User: The target is 3-hydroxyacyl-[acyl-carrier-protein] dehydratase FabZ from Planctomycetota.

Target sequence: MRRFPSDPGVTGPSGSNHDAALANLPHAHPFRFLDRIDELAPERARGAWIVQGDEDFLRGHFPGRPLVPGVLITEAAAQLAGAAAHHAISIGEGGDEGSQGMLVLSEARFRRPVEPPATIELAVDAIGRFGSIHRFDFEASVDGVAVASGSVGVSLTPADGETPS

Starting minibinder: DYMYFYYYAGDIEFEFKNEKGVYIPRFTFVYDYDDDDDDADELYEYQYYAARAYAEYLYKLAFNS

Nothing here is measured; all structures and effects on binding are a model's predictions.

Rate the binder changes Tyr23→Glu and Phe29→Pro together: do they help, hurt or make no difference?

Expert: They hurt predicted binding, and no reliable pose emerges. In the parent, the best design so far, loop residue Tyr23 rests on target Val104, while strand residue Phe29 sits against target Val71, Thr74, Ala108 and Phe110. Proline may distort a strand that pairs with the target, though neither change is tested alone.

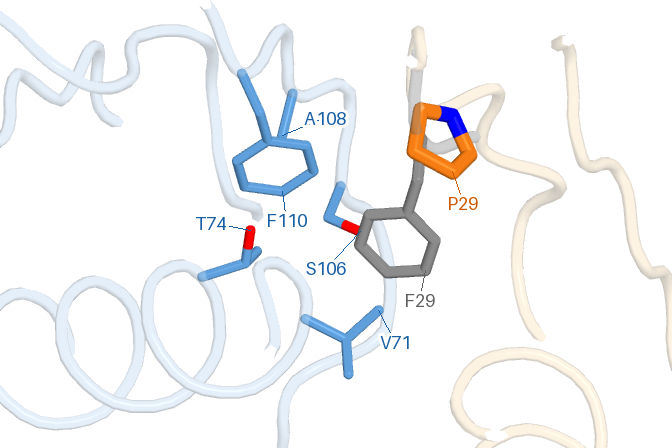
Phe29→Pro overlaid on the parent's pose near target Val71, Thr74 and Phe110, with the old side chain gray, the new one orange and target residues blue. These views use one predicted model apiece and draw its polar contacts as dashes; the text counts only contacts that most of the models share.

User: Where does a candidate with Leu43→Gly and Tyr54→Trp land relative to the parent?

Expert: Below it in the predictions, with its placement uncertain. On the parent's helix, Leu43 only grazes the target, but Tyr54 fits against target Val71, Leu72 and Leu103 and hydrogen-bonds to Glu75. Tryptophan may crowd that site, and glycine may loosen the helix.

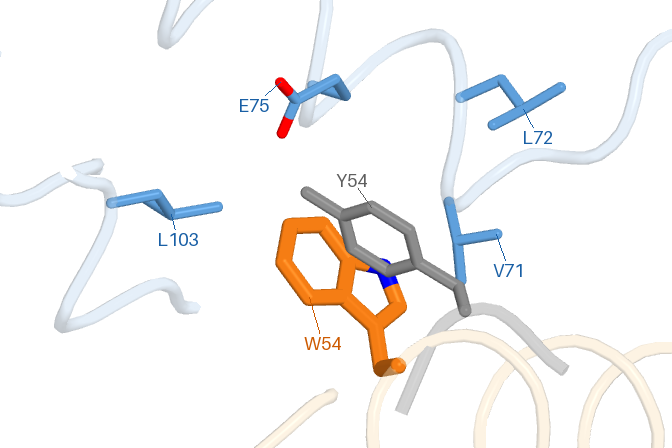
Tyr54→Trp overlaid on the parent's pose, with target Val71, Leu72, Glu75 and Leu103.

User: Is the Ile24→Lys candidate expected to bind worse?

Expert: No, better, and it becomes the parent. Ile24, on the strand, has no steady target contact, and lysine only brushes target Val104. Elsewhere, binder Phe27 gains target Val71 and binder Tyr23 leaves Val104. These contacts explain little; a charged side chain may simply suit an exposed position.

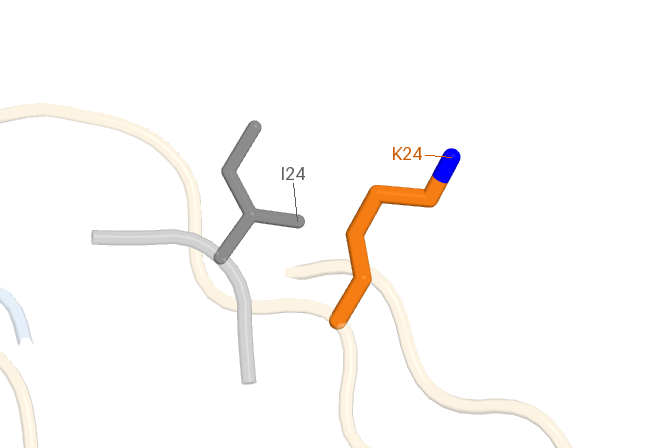
Ile24→Lys, with the old binder overlaid on the new pose and no target residue close enough to draw.

User: Would swapping the parent for the Tyr54→Phe candidate improve our hit?

Expert: No, it is predicted to be a lateral move, so tyrosine stays. Phenylalanine loses the hydrogen bond to target Glu75 but still lies against Val71, Leu72 and Glu75, and adds Leu103. The ring seems to matter more than its hydroxyl.

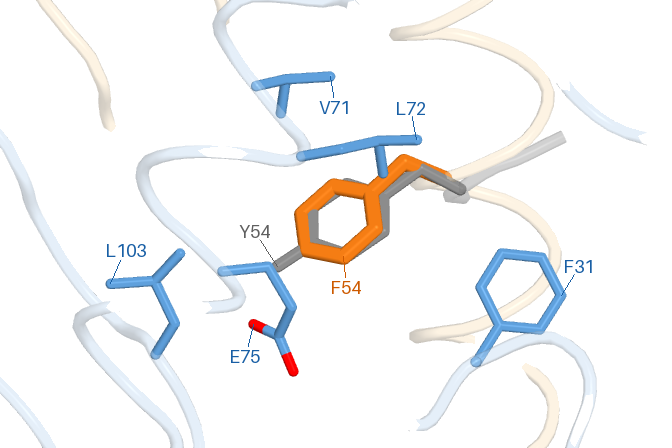
Tyr54→Phe among target Val71, Leu72, Glu75 and Leu103.

User: Rate Lys24→Arg, Phe29→Leu, Ala53→Phe and Leu61→Ala together: helpful, harmful or neutral?

Expert: Very harmful to predicted binding, leaving no dependable pose. Two binder contacts shrink: Phe29, on the patch around target Val71 and Phe110, and helix residue Leu61, on target Met102. Binder Lys24 and Ala53 only skim target Val104 and Phe31, respectively. A ring at 53 might not fit, but the blame cannot be assigned.

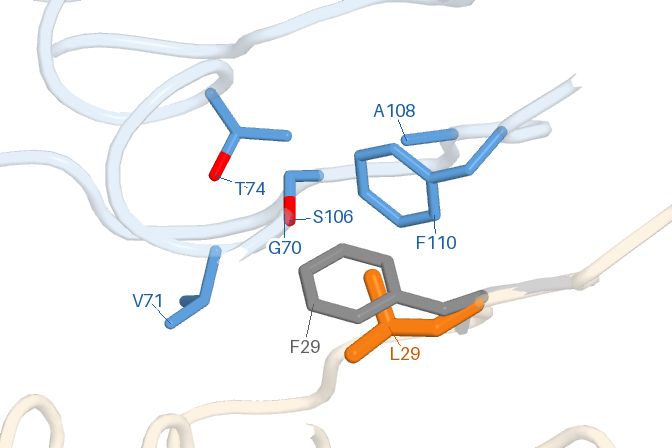
Phe29→Leu beside target Val71, Thr74, Ala108 and Phe110.

User: Where does Pro25→Ala with Tyr57→Arg land against the parent?

Expert: On par, as modelled, so neither is kept. Binder position 25 trades packing against target Val104 for a light touch on Ser106. On the helix, Arg57 retains tyrosine's contact with target Phe31 but not His27. The pose shifts, and backbone hydrogen bonds gained by binder Lys24 perhaps offset those lost by Tyr23 and Arg26.

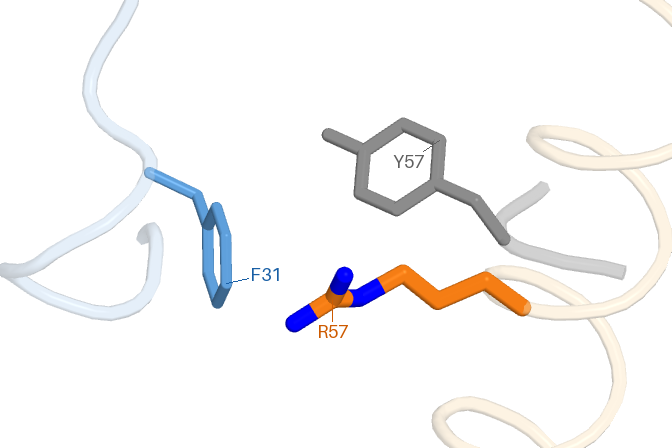
Tyr57→Arg near target Phe31, with the old binder overlaid on the new pose.

User: Is Tyr57→Ile predicted to weaken binding?

Expert: Yes, it is. Tyrosine lies against target His27 and Phe31, whereas the isoleucine candidate cannot be placed reliably. Since arginine is tolerated alongside Pro25→Ala, this position may need more reach than a short, branched side chain offers.

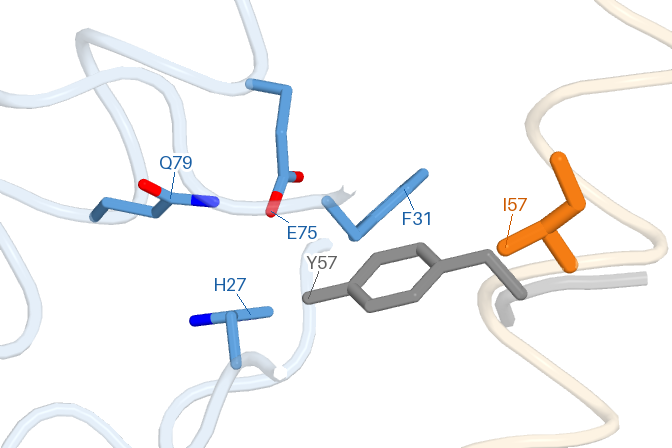
Tyr57→Ile with target His27, Phe31, Glu75 and Gln79.

User: Would adopting Lys24→Phe improve on the parent?

Expert: No, it is a predicted setback. Either side chain only grazes target Val104, but other contacts disappear: binder Tyr23's hydrogen bond to target Leu103, binder Phe27's packing on Val71 and binder Asp32's salt bridge to Arg111. Lysine beats both isoleucine and phenylalanine, suggesting that position 24 prefers a polar residue.

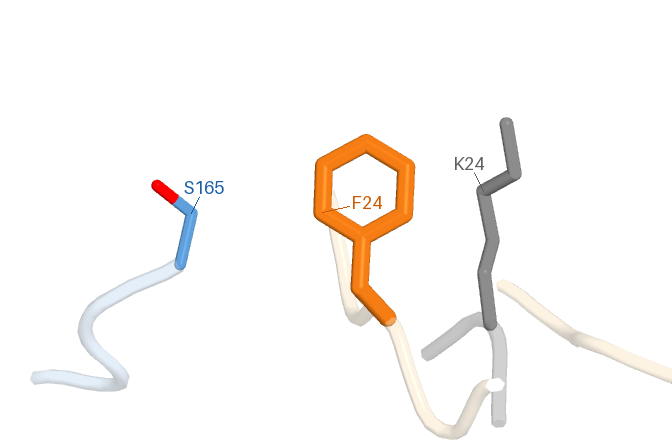
Lys24→Phe near target Ser165, with the old binder overlaid on the new pose.

User: Do Lys20→Arg, Glu42→Asp, Leu43→Glu and Tyr49→Leu help, hurt or leave things level?

Expert: They hurt in the prediction, and the pose is unresolved. Of these binder residues, only Glu42 makes a firm contact in the parent, with target Phe62. Lys20, Leu43 and Tyr49 brush target Thr163, Leu67 and His61, respectively. Shortening residue 42 or putting charge near target Leu67 could be costly, but neither is isolated.

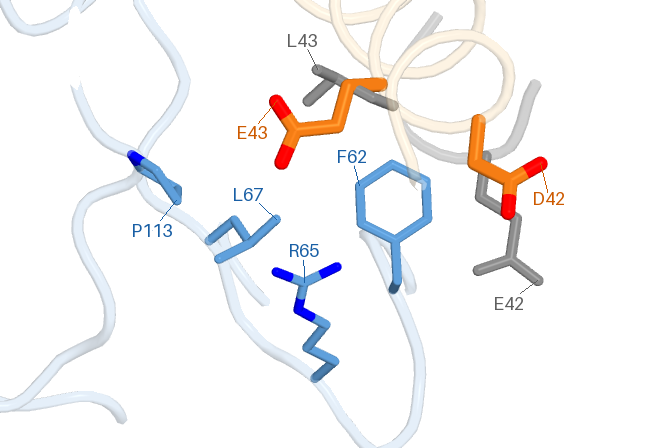
Leu43→Glu and Glu42→Asp with target Phe62, Arg65, Leu67 and Pro113.

User: Where does Gln47→Tyr stand relative to the parent?

Expert: Far below it in predicted binding. From the helix, glutamine lies against target Pro69 and hydrogen-bonds to the Gly70 backbone; with tyrosine, no convincing pose remains. A rigid ring probably cannot fit there and reproduce the amide's bond.

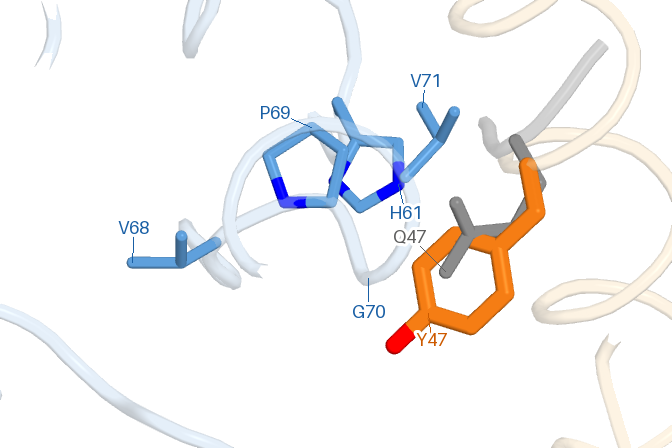
Gln47→Tyr beside target His61, Pro69 and Gly70.

User: Is a candidate with Phe27→Ile, Thr28→Lys, Phe29→Leu and Tyr31→Phe expected to bind worse?

Expert: No, far better, and all four strand changes carry forward. In a shifted pose, Ile27 keeps only target Leu103 of phenylalanine's partners, giving up Val71, Leu105 and Ser106. Lys28 preserves the backbone hydrogen bonds to target Ser106 and Ala108 and leans on Glu107, whose charge complements its own. Leu29 keeps target Val71 and Phe110, exchanging Thr74 and Ala108 for Gly70. Binder Phe31 holds target Phe110 and also reaches Gly70.

Slimmer hydrophobic side chains may let the strand seat better, but the credit belongs to the set. Phe29→Leu also appears in an earlier, much poorer candidate, so its company matters.

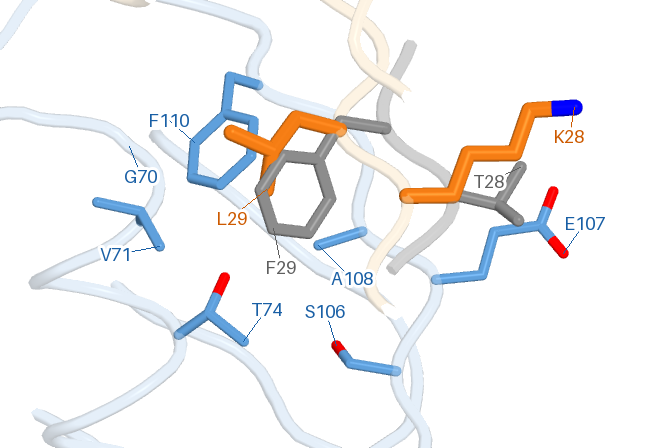
Phe29→Leu and Thr28→Lys with target Gly70, Val71, Glu107 and Phe110.

User: Would taking Tyr23→Val and Pro25→Ala improve our hit?

Expert: Yes, a predicted improvement, making this the parent. Val23 gives up tyrosine's contacts with target Met102 and Leu103, while Ala25 sits on Val104 as proline does. The pose shifts: binder Ile27 gains target Leu105 and Ser106, and binder Leu43 gains Leu67, although some other packing is lost. The benefit may come from this reseating.

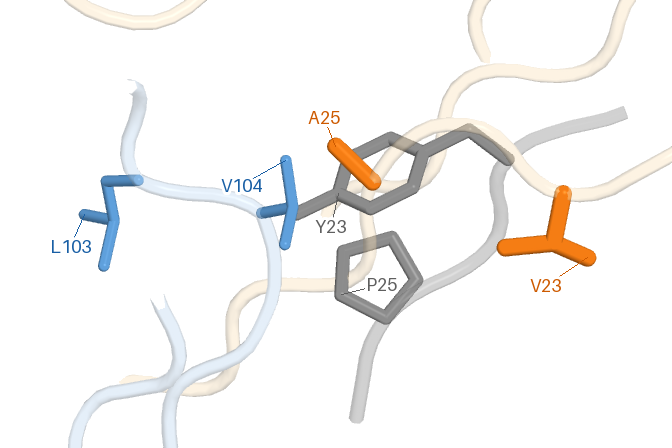
Tyr23→Val and Pro25→Ala near target Leu103 and Val104, with the old binder overlaid on the new pose.

User: Rate Asp32→Glu with Glu42→Ala: helpful, harmful or neutral?

Expert: Harmful, the model predicts. In the binder's loop, Glu32 retains the salt bridge to target Arg109 and the backbone bond to Phe110, and adds contact with Arg111. Ala42 loses target Phe62, and as the pose moves, binder Leu43 leaves target Arg65 and Leu67. A looser hold on that target loop is a plausible cause.

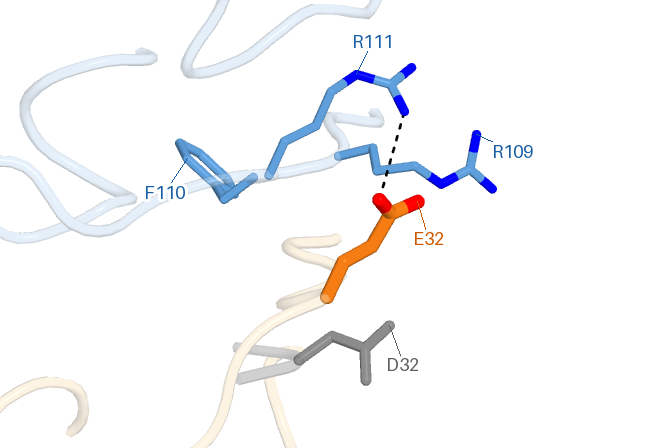
Asp32→Glu with target Arg109, Phe110 and Arg111, the old binder overlaid on the new pose.

User: Where do Ile27→Val, Leu43→Ala, Tyr46→Lys and Gln47→Gly put the candidate?

Expert: Far below the parent, by prediction. Val27 loses target Leu105, and Ala43 keeps target Pro113 but loses Arg65 and Leu67. Lys46 still meets target His61 and Phe62, but lacks tyrosine's packing on Leu67 and Pro69 and its hydrogen bond to the Leu67 backbone. Gly47 forfeits target Pro69 and the bond to Gly70. A new salt bridge from binder Glu42 to target Arg65 apparently cannot replace so much close fit.

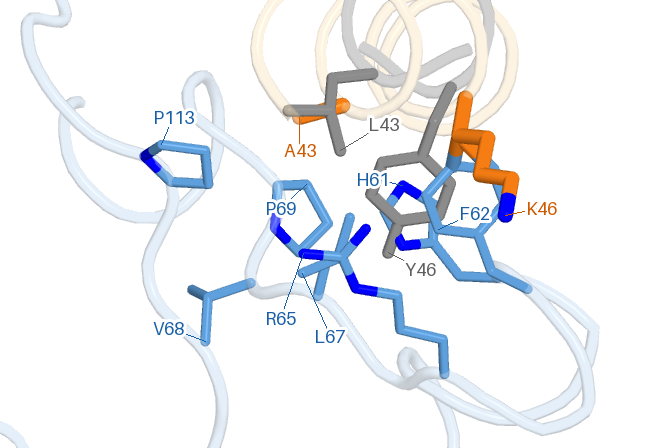
Tyr46→Lys and Leu43→Ala with target His61, Phe62, Leu67, Pro69 and Pro113.

User: Is binding expected to worsen with Lys24→Met, Leu29→Arg, Glu42→Phe and Tyr57→Met?

Expert: Yes, greatly, and no trustworthy pose is found. In the parent, Lys24 skims target Val104, Glu42 meets target Phe62, Tyr57 meets target Phe31, and Leu29 nestles against target Val71 and Phe110. Putting arginine's charge into that last, hydrophobic patch is a likely problem, though the other changes may contribute.

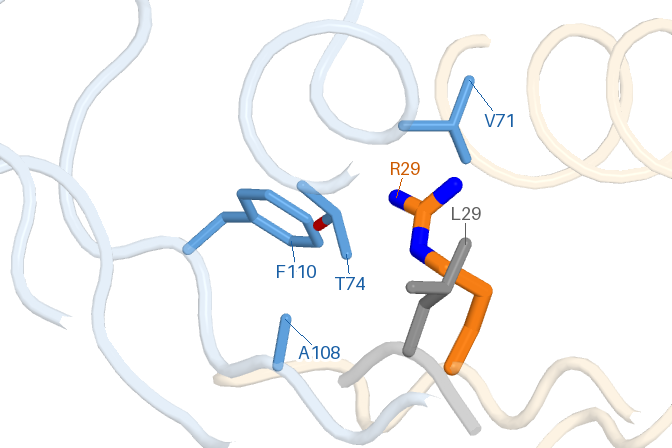
Leu29→Arg among target Val71, Thr74, Ala108 and Phe110.

User: Would replacing the parent with the Asp37→Leu, Leu43→Lys candidate be an improvement?

Expert: No, it is a large predicted setback. Binder loop position 37 hardly touches target Arg65 either way. Leu43, however, rests on target Arg65, Leu67 and Pro113, while lysine merely brushes Phe62. Binder Asp39 also loses its salt bridge to Arg65. Lost packing and repulsion between positive charges could both be involved.

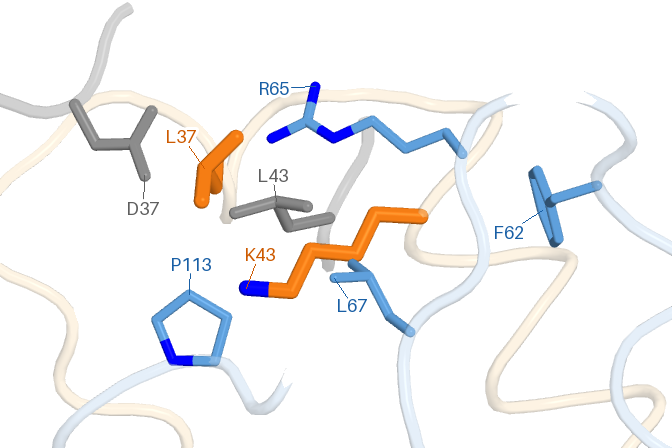
Leu43→Lys and Asp37→Leu with target Phe62, Arg65, Leu67 and Pro113.

User: Does Ile27→Lys help, hurt or make no difference?

Expert: It hurts predicted binding badly. Isoleucine lies along target Leu103, Leu105 and Ser106, and the lysine candidate has no reliable pose. This largely greasy site accommodates phenylalanine or isoleucine, so burying a charge is the probable cost.

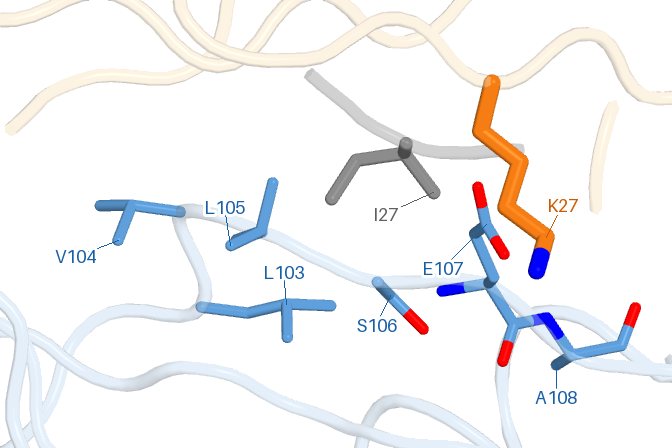
Ile27→Lys overlaid on the parent's pose, along target Leu103 through Ala108.

User: Which design comes out best, and what does this target want from a binder?

Expert: The best carries Tyr23→Val, Ile24→Lys, Pro25→Ala, Phe27→Ile, Thr28→Lys, Phe29→Leu and Tyr31→Phe. It is predicted to bind far better than the start, with a confidently modelled interface.

Final sequence: DYMYFYYYAGDIEFEFKNEKGVVKARIKLVFDYDDDDDDADELYEYQYYAARAYAEYLYKLAFNS

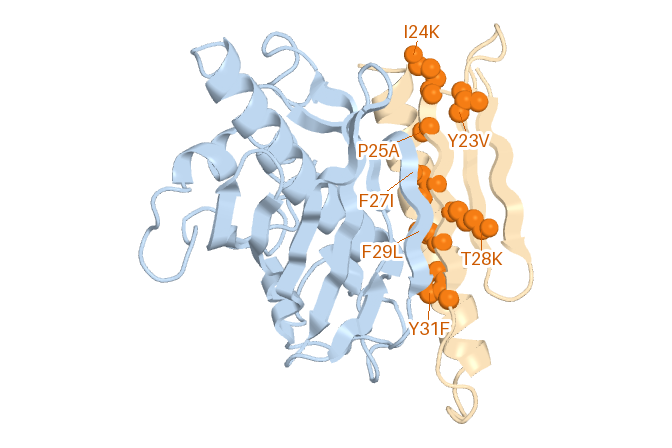
The whole final complex, with the target pale blue, the binder pale orange and side chains that differ from the start as orange spheres.

The predictions favor a binder strand whose residues 26, 28 and 30, followed by loop residue 32, pair backbone to backbone with target Val104 through Phe110. Hydrophobic binder residues Ile27, Leu29 and Phe31, favored as a set with Lys28, cover target Leu103, Leu105, Val71 and Phe110. Binder Asp32 supplies an acid for target Arg109, and binder Tyr33 lies along target Phe110 through Pro113. Before these, small residues at 23 and 25 do well together, with lysine at 24.

On the binder's helix, the predictions favor keeping Glu42, Leu43 and Tyr46 against the target loop around Phe62 and Leu67, and Gln47 for its bond to the target's Gly70 backbone. Position 54 accepts tyrosine or phenylalanine, and 57 appears to need a long side chain reaching target Phe31.

They argue most directly against lysine at binder position 27, tyrosine at 47, isoleucine at 57 and hydrophobic residues at 24. Less certainly, because those changes come in groups, they also disfavor proline or arginine at 29, charge at 43, and trimming the helix side chains that hold the target loop.